The target is a thermonuclease family protein from Sulfitobacter sediminilitoris.

Target sequence: MQGPGGIQVKRVTVVDGDTIRARGQSASIRLVGFNTPETYNPVCEAGLALGKQATARLKELLRNASSIDLEIVPCACRPGTQGTEDCNYGRQCGKLSVDGRDVGRTLISEGLAAPFRCGTTACPPTPRPWCK

Starting minibinder sequence: GLPYIEINDPRVIVKMDDGHIIMTITGLSKKEIQELKKLFEEEVEEIKVKLKDGRIYALALLKIPVTPKGNLRMVWKILEPLTEEEANQ

Predicted structure:
Amino acid sequence: MQGPGGIQVKRVTVVDGDTIRARGQSASIRLVGFNTPETYNPVCEAGLALGKQATARLKELLRNASSIDLEIVPCACRPGTQGTEDCNYGRQCGKLSVDGRDVGRTLISEGLAAPFRCGTTACPPTPRPWCK
Amino acid sequence: GLPYIEINDPRVIVKMDDGHIIMTITGLSKKEIQELKKLFEEEVEEIKVKLKDGRIYALALLKIPVTPKGNLRMVWKILEPLTEEEANQ
């Protein structure tokens, strides 16, 4: 039985709180719908610790998962730039669910991420509420 | 630990861009490109690198884009800066 709108994956490596690698995908995946604090060269000091916590929490969610579903989606980039460095440094974009729940919703509810809604071809400024 | 690579070869071009390292290796045969691409995509997802200026970083691979003949281009996310002591652990 297939998962709700995605593919099941058996191995996921966490890059940071909003970026993963998944077996069978040629590029890392930027998880859409949320933003986690940067773990290198942060805009503010409070973001660094929170970003490390978000990364650790995503690893924990995946470690404890019974099912992991990944839905690859178009990135919010200029037409013709998907898969190029001009679009998310070449990452694909996706939605990751653990046991039927979007990980972005979990991280947001736990205070480890901010909602981040993009249009079809562009994103608003990246939200960093931990800096104010 | 992670593989530790010192960048000393003039054929390796490094560009830093907003928390990322874009690395281009030039002068490679088609076979060498295929072998390195397979290695980095399938076996070596994280590395430590020392740049020519002495800076050291832990990196995670994001993408190996399609590039002109003879080049291997890799986009890396910077995970953290390292001291020499940390890099050798």

All structures and outcomes here are computed rather than measured, with each effect on binding inferred from a model of the complex.

## Variant 1: positions 45 and 81

The binder's Glu45, in a loop, hydrogen-bonds to the target's Thr13 and rests against its Arg21, while Pro81, in the fifth strand, lies against the target's Tyr40. What happens with aspartate in place of Glu45 and glutamate in place of Pro81?

Result: Predicted affinity increases, and this variant becomes the running best. Asp45 keeps the bond to Thr13 and forms salt bridges with the target's Arg11 and Arg21, whereas Glu81 only grazes Tyr40. Elsewhere, the binder's Leu61 settles against Arg21 and its Lys63 bonds to the backbone of the target's Gly83. The shorter acid may hold its charge better between the arginines, although the two mutations are not tested separately.

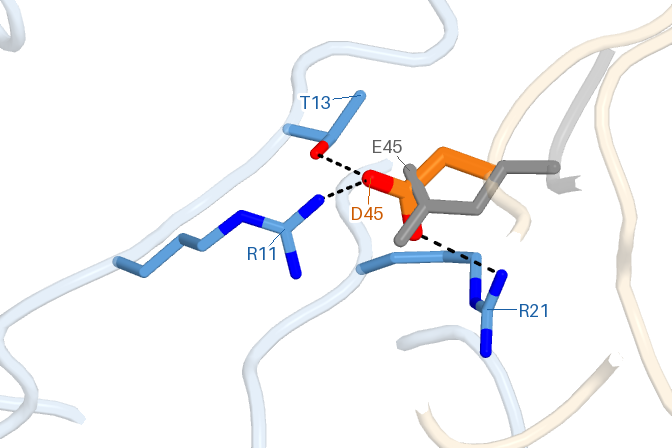
Aspartate in place of Glu45, near the target's Arg11, Thr13 and Arg21, with the old side chain gray, the new one orange and target residues blue. Throughout, dashed lines are the polar contacts of just the one model drawn; some don't hold up in repeat predictions, and the text doesn't count them.

## Variant 2: positions 41 and 77

Glu41, in the binder's first helix, has a backbone hydrogen bond with the target's Arg21. Lys77, in the fifth strand, touches the target's Val15 and forms a salt bridge with its Asp16. How does the binder fare with glutamine in place of Glu41 and valine in place of Lys77?

Result: Predicted affinity falls sharply, and the binder can no longer be placed reliably on the target. Both mutations are dropped. Valine is the likelier cause, since it cannot pair with Asp16, whereas glutamine could still make a backbone bond.

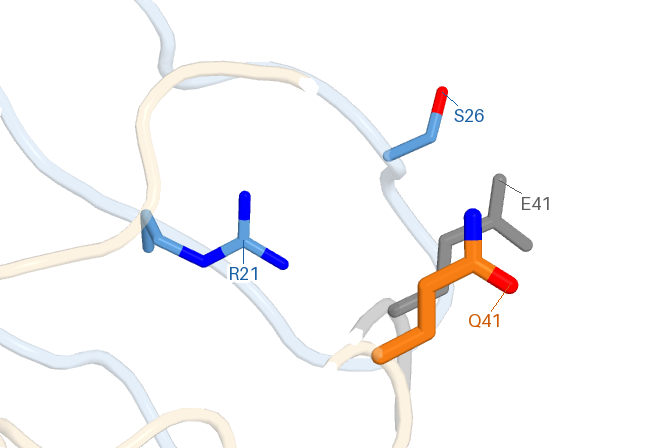
Glutamine in place of Glu41, with the target's Arg21 and Ser26.

## Variant 3: positions 40 and 75

The binder's Phe40, in the first helix, also has a backbone bond with the target's Arg21. Val75, in the fifth strand, nestles against the target's Glu85 and Tyr89. What follows from methionine in place of Phe40 and glutamine in place of Val75?

Result: The pair is strongly disfavored by the calculation and is set aside. No dependable complex emerges. A longer, polar glutamine may fit poorly where valine meets the tyrosine ring, though methionine could share the blame.

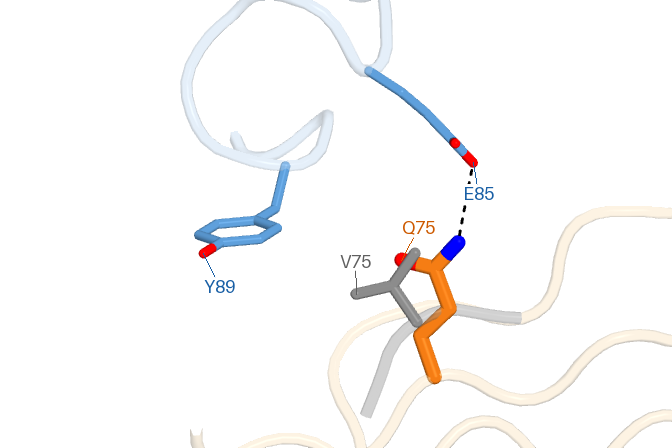
Glutamine in place of Val75, with the target's Glu85 and Tyr89.

## Variant 4: position 61

Leu61, in the binder's fourth strand, lies against the target's Arg21. What does aspartate in place of Leu61 do beside this positive residue?

Result: Predicted affinity decreases steeply and the binding geometry becomes uncertain, so leucine stays. A nearby arginine does not guarantee a useful salt bridge. Aspartate probably loses leucine's nonpolar contact while putting a charge where it is costly to shield from water.

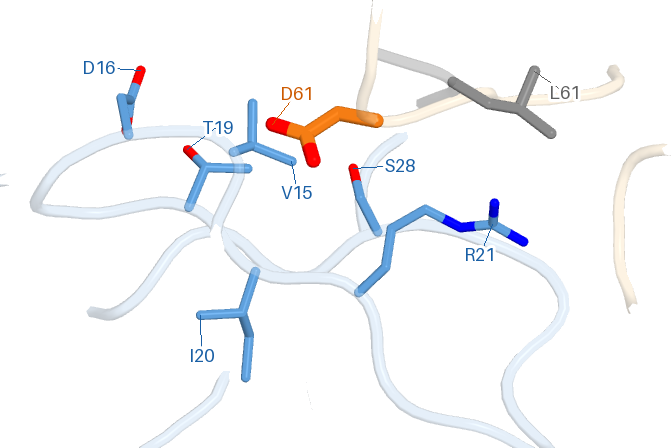
Aspartate in place of Leu61, laid onto the earlier design's pose, with the target's Val15, Asp16, Thr19, Ile20, Arg21 and Ser28.

## Variant 5: positions 40 and 63

The binder's Phe40 meets the target's Arg21 through a backbone bond. Its Lys63, in the fourth strand, touches the target's Ala27 and Gly90 and bonds to the backbone of Gly83. What is the effect of tyrosine in place of Phe40 and aspartate in place of Lys63?

Result: Predicted affinity is essentially unchanged, and the running best stands. The new tyrosine keeps the bond to Arg21. Asp63 still touches Ala27 and Gly90 but loses the bond to Gly83, while the binder's Glu41 gains contacts with the target's Gly24 and Gln25. Position 63 seems not to need a positive charge, unless gains and losses are cancelling.

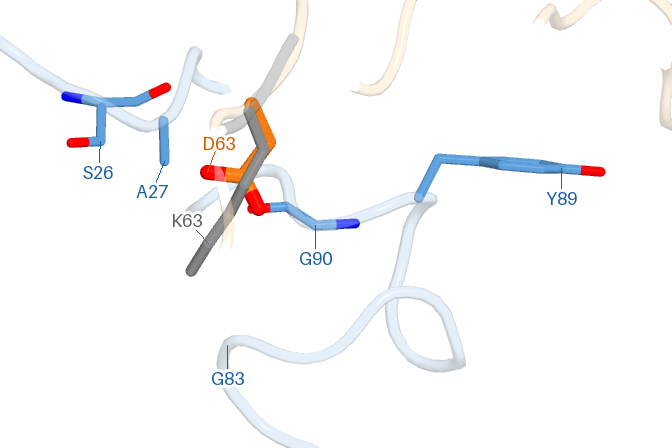
Aspartate in place of Lys63, with the target's Ser26, Ala27, Gly83, Tyr89 and Gly90.

## Variant 6: positions 75 and 79

In the binder's fifth strand, Val75 sits against the target's Glu85 and Tyr89, and Leu79 against the target's Val15. What comes of tryptophan in place of Val75 and valine in place of Leu79?

Result: The calculation disfavors this variant heavily and gives it no trustworthy placement, so neither mutation is kept. Tryptophan may be too bulky for the space beside Tyr89, and the shorter valine may not reach Val15.

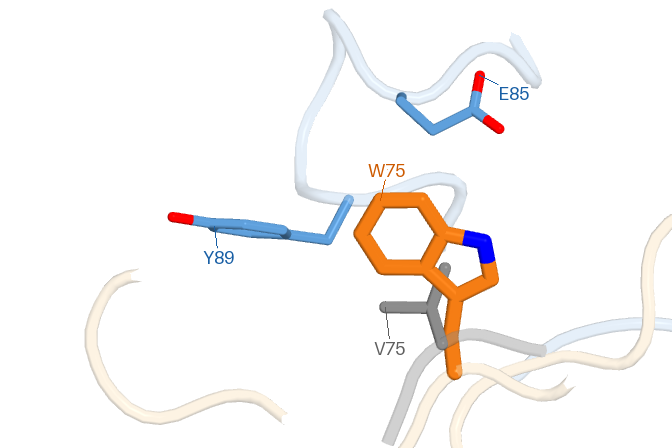
Tryptophan in place of Val75, with the target's Glu85 and Tyr89.

## Variant 7: positions 40 and 79

The binder's Phe40 has its backbone bond with the target's Arg21, and Leu79 makes a nonpolar contact with the target's Val15. How does the interface respond to methionine in place of Phe40 and histidine in place of Leu79?

Result: Predicted affinity falls, and the variant is discarded. Met40 only brushes Arg21, His79 has faint contact with the target's Val15, Thr39 and Tyr40, and the binder's Asp45 loses its bond to Thr13. Polar histidine is probably a poorer partner for valine than leucine is. Because a complex is still modelled with Met40, suspicion in variant 3 shifts toward Gln75.

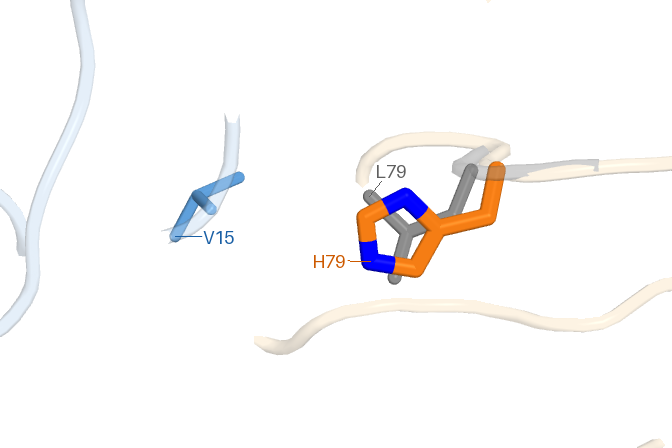
Histidine in place of Leu79, with the target's Val15.

## Variant 8: positions 62 and 81

Leu62, in the binder's fourth strand, pairs backbone to backbone with the target's Ser28 and leans on its Arg91. The binder's Glu81 hardly reaches the target's Tyr40. What happens with glutamate in place of Leu62 and valine in place of Glu81?

Result: Predicted affinity drops a long way, with no reliable arrangement of the two chains, and the running best holds. Since Glu81 has so little contact to lose, the likelier problem is a charge at the closely held position 62.

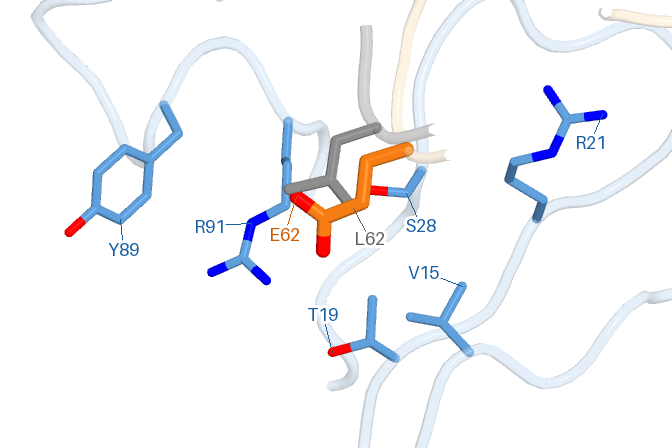
Glutamate in place of Leu62, with the target's Val15, Thr19, Arg21, Ser28, Tyr89 and Arg91.

## Variant 9: positions 41 and 45

The binder's Glu41 has a backbone bond with the target's Arg21, and Asp45 engages the target's Arg11, Arg21 and Thr13. What do isoleucine in place of Glu41 and histidine in place of Asp45 bring?

Result: A large decrease in predicted affinity rules the pair out, and the binder's position becomes unclear. Histidine cannot supply the negative charge that pairs with the arginines, which may explain the loss, but isoleucine's part cannot be read from this variant.

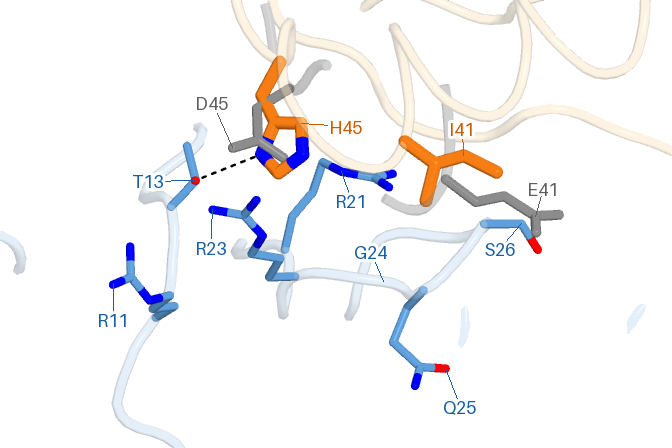
Histidine in place of Asp45 and isoleucine in place of Glu41, with the target's Arg11, Thr13, Arg21, Arg23, Gly24, Gln25 and Ser26.

## Variant 10: position 20

His20, in the binder's second strand, rests against the target's Tyr89. What does a larger ring do here, with tryptophan in place of His20?

Result: This single mutation is strongly disfavored by the calculation, which finds no convincing complex. Histidine is retained. The binder's Asp17 and Val75 also contact Tyr89, so there may be too little room for a double ring.

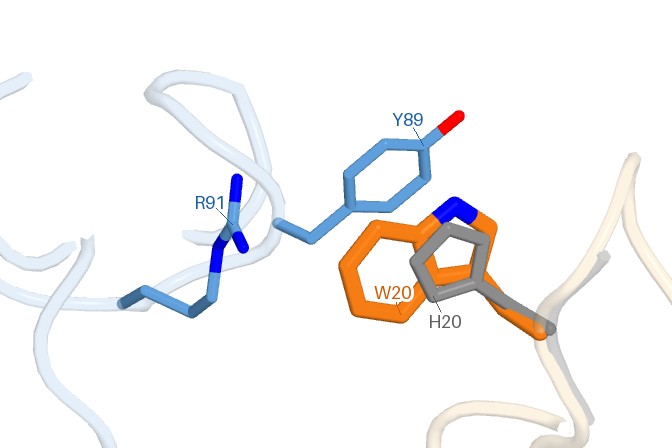
Tryptophan in place of His20, with the target's Tyr89 and Arg91.

## Variant 11: positions 19 and 75

Gly19, in a binder loop, lightly touches the target's Tyr40, and Val75 contacts the target's Glu85 and Tyr89. How do valine in place of Gly19 and threonine in place of Val75 fare?

Result: Predicted affinity falls markedly, the modelled placement is unreliable, and both are rejected. Threonine has nearly valine's shape, so its polarity may be the trouble. Equally, the loop may need a backbone shape that glycine adopts easily and valine does not.

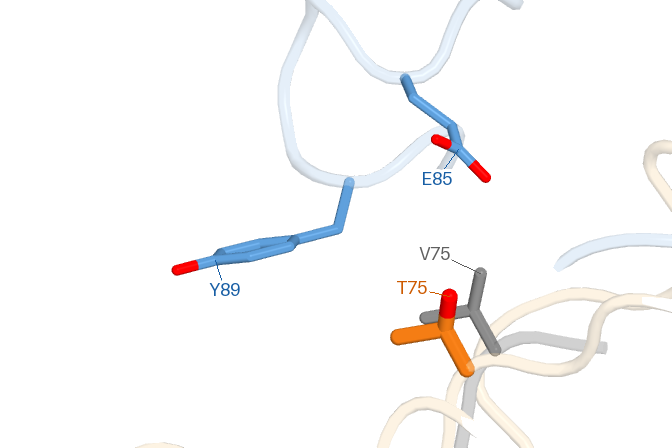
Threonine in place of Val75, with the target's Glu85 and Tyr89.

## Variant 12: position 73

Arg73, in the binder's fifth strand, lies along the target's Glu85 and forms a salt bridge with it. What changes with asparagine in place of Arg73?

Result: Predicted affinity decreases, so arginine stays. Asn73 makes no lasting contact with the target, and the binder's Val75 also loses touch with Glu85. Short, neutral asparagine apparently lacks the reach and charge to hold that glutamate against the binder.

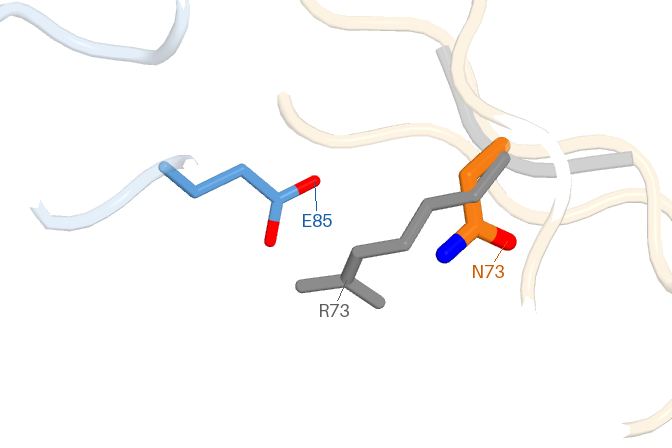
Asparagine in place of Arg73, with the target's Glu85.

## Variant 13: positions 42 and 62

Glu42, in the binder's first helix, skims the target's Arg11, while Leu62 bonds to the target's Ser28 and touches its Arg91. What follows from arginine in place of Glu42 and aspartate in place of Leu62?

Result: The calculation disfavors the variant by a wide margin and cannot settle on a complex, leaving the running best unchanged. Both acids tried at position 62 now appear in large losses, suggesting a preference for a nonpolar side chain. Arg42 may also be repelled by the target's arginines.

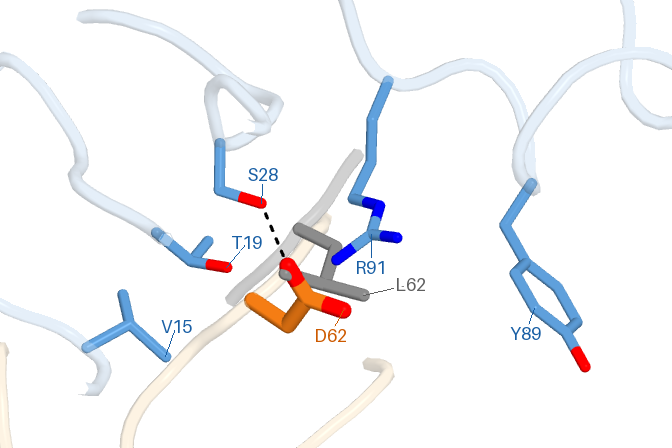
Aspartate in place of Leu62, with the target's Val15, Thr19, Ser28, Tyr89 and Arg91.

## Variant 14: positions 41 and 58

The binder's Glu41 has a backbone bond with the target's Arg21, and Ala58, in the fourth strand, makes no consistent contact with the target. What is the effect of isoleucine in place of Glu41 and leucine in place of Ala58?

Result: Predicted affinity rises, and both mutations enter the running best. Ile41 keeps the bond to Arg21 and lies against the target's Gly24, Gln25 and Ser26. The binder's Ile64 gains a backbone pairing with Ser26, and Leu79 gains a backbone bond with the target's Thr39.

Isoleucine plausibly gives the target's loop a nonpolar surface to rest on. Leu58 stays clear of the target but could help by adjusting the binder's fold, so the credit cannot be divided. This outcome also points to His45 as the main problem in variant 9.

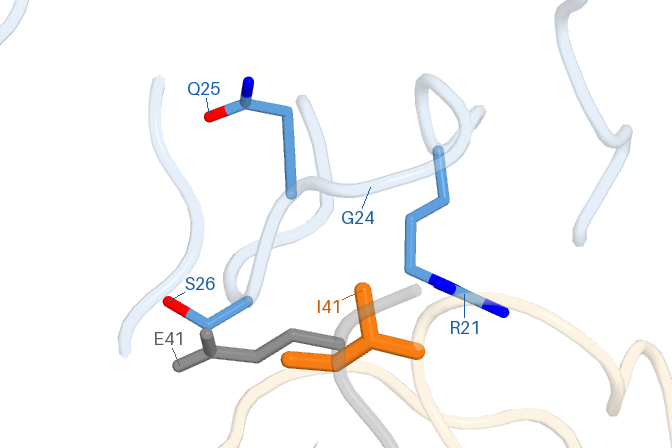
Isoleucine in place of Glu41, with the target's Arg21, Gly24, Gln25 and Ser26.

## Variant 15: position 65

Pro65, in the binder's fourth strand, has only marginal contact with the target's Glu85. What happens with glycine in place of Pro65?

Result: Predicted affinity increases greatly, making this the new running best. Gly65 has no sustained contact with the target. The binder's Ile64 now rests against the target's Ser26, and Phe40 takes over from Ile41 in backbone bonding with Arg21, while Leu79 leaves Val15. These shifts do not readily explain so large a gain. Removing proline's rigid ring may let the strand sit better beside the target's loop.

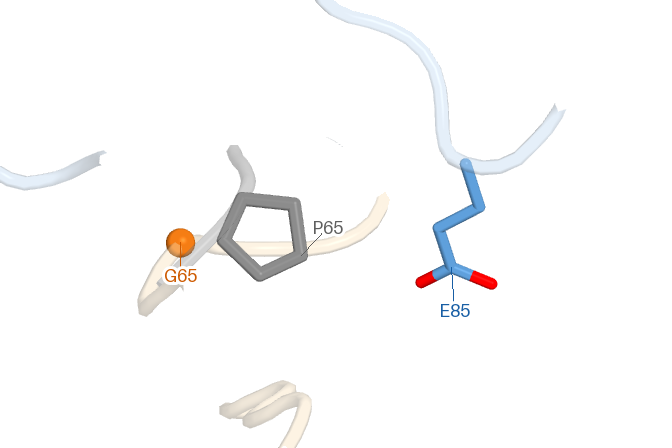
Glycine in place of Pro65, with the target's Glu85.

## Variant 16: positions 45 and 65

The binder's Asp45 now bonds to the target's Thr13 and forms salt bridges with its Arg21 and Arg23, while Gly65 stays off the target. What comes of histidine in place of Asp45 and proline in place of Gly65?

Result: Predicted affinity falls steeply and no credible complex remains, so aspartate and glycine are kept. Proline reverses the previous gain, but earlier designs were placed on the target with it present. As in variant 9, losing the acid at position 45 probably does further damage.

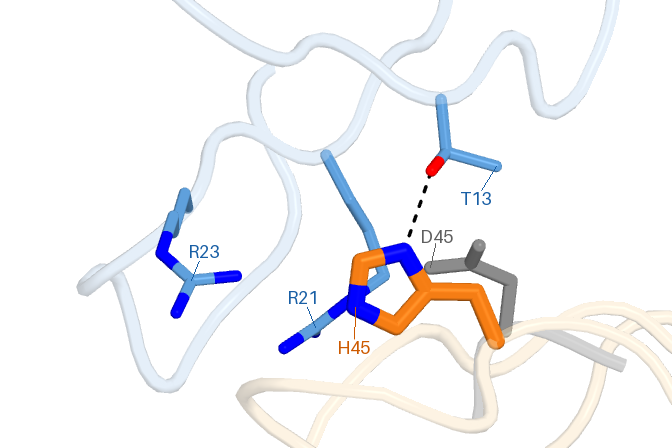
Histidine in place of Asp45, with the target's Thr13, Arg21 and Arg23.

## Variant 17: positions 61 and 64

In the binder's fourth strand, Leu61 touches the target's Arg21, and Ile64 both rests against the target's Ser26 and pairs with its backbone. How does the binder do with glutamine in place of Leu61 and tyrosine in place of Ile64?

Result: The variant is disfavored by the calculation and is not adopted. Both new residues keep the old contacts, and the binder's Glu43 and Leu62 gain contacts with the target's Arg23 and Val15, respectively. However, Phe40 loses its bond to Arg21, and Ile41 parts from Gly24 and Gln25. The bulkier tyrosine may nudge that target loop away, or glutamine may fill leucine's space less well.

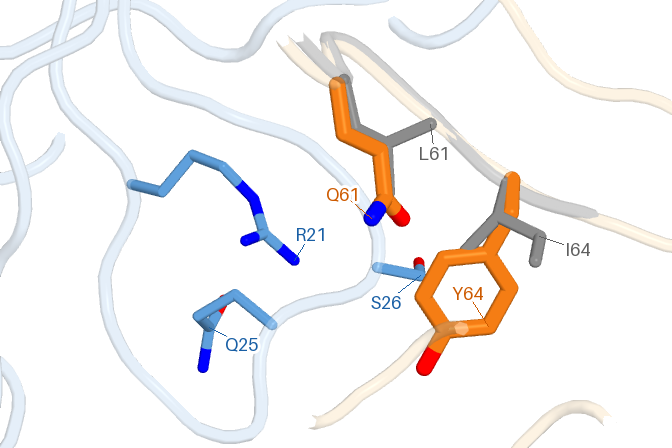
Glutamine in place of Leu61 and tyrosine in place of Ile64, with the target's Arg21, Gln25 and Ser26.

## What the predictions favor

The best design overall is variant 15. It carries Ile41, Asp45, Leu58, Gly65 and Glu81, has a confidently modelled interface, and is far above the starting design in predicted affinity.

Final sequence: GLPYIEINDPRVIVKMDDGHIIMTITGLSKKEIQELKKLFIEEVDEIKVKLKDGRIYLLALLKIGVTPKGNLRMVWKILEELTEEEANQ

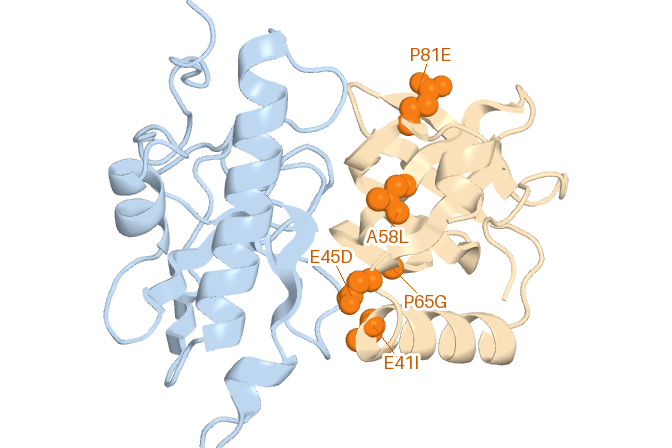
The whole final complex, with the target pale blue, the binder pale orange and the side chains that differ from the start as orange spheres.

The predictions favor a binder that makes backbone hydrogen bonds with the target's loop from Gly24 to Ser28, here through Ile41, Leu62 and Ile64. They favor nonpolar side chains at those positions and at 61, and glycine over proline at 65. Around this core, they favor matched charges: aspartate at binder position 45 for the target's Arg21 and Arg23, arginine at 73 for Glu85, and probably lysine at 77 for Asp16. The target's Tyr89 is met by the binder's Asp17, His20 and a compact, nonpolar Val75, and its Tyr40 by the binder's Tyr57 and Ile78.

The calculations argue against aspartate at 61, tryptophan at 20 and asparagine at 73, each tested alone. Less certainly, since these mutations come in pairs, they argue against acids at 62, histidine at 45, and polar or bulky replacements for Val75.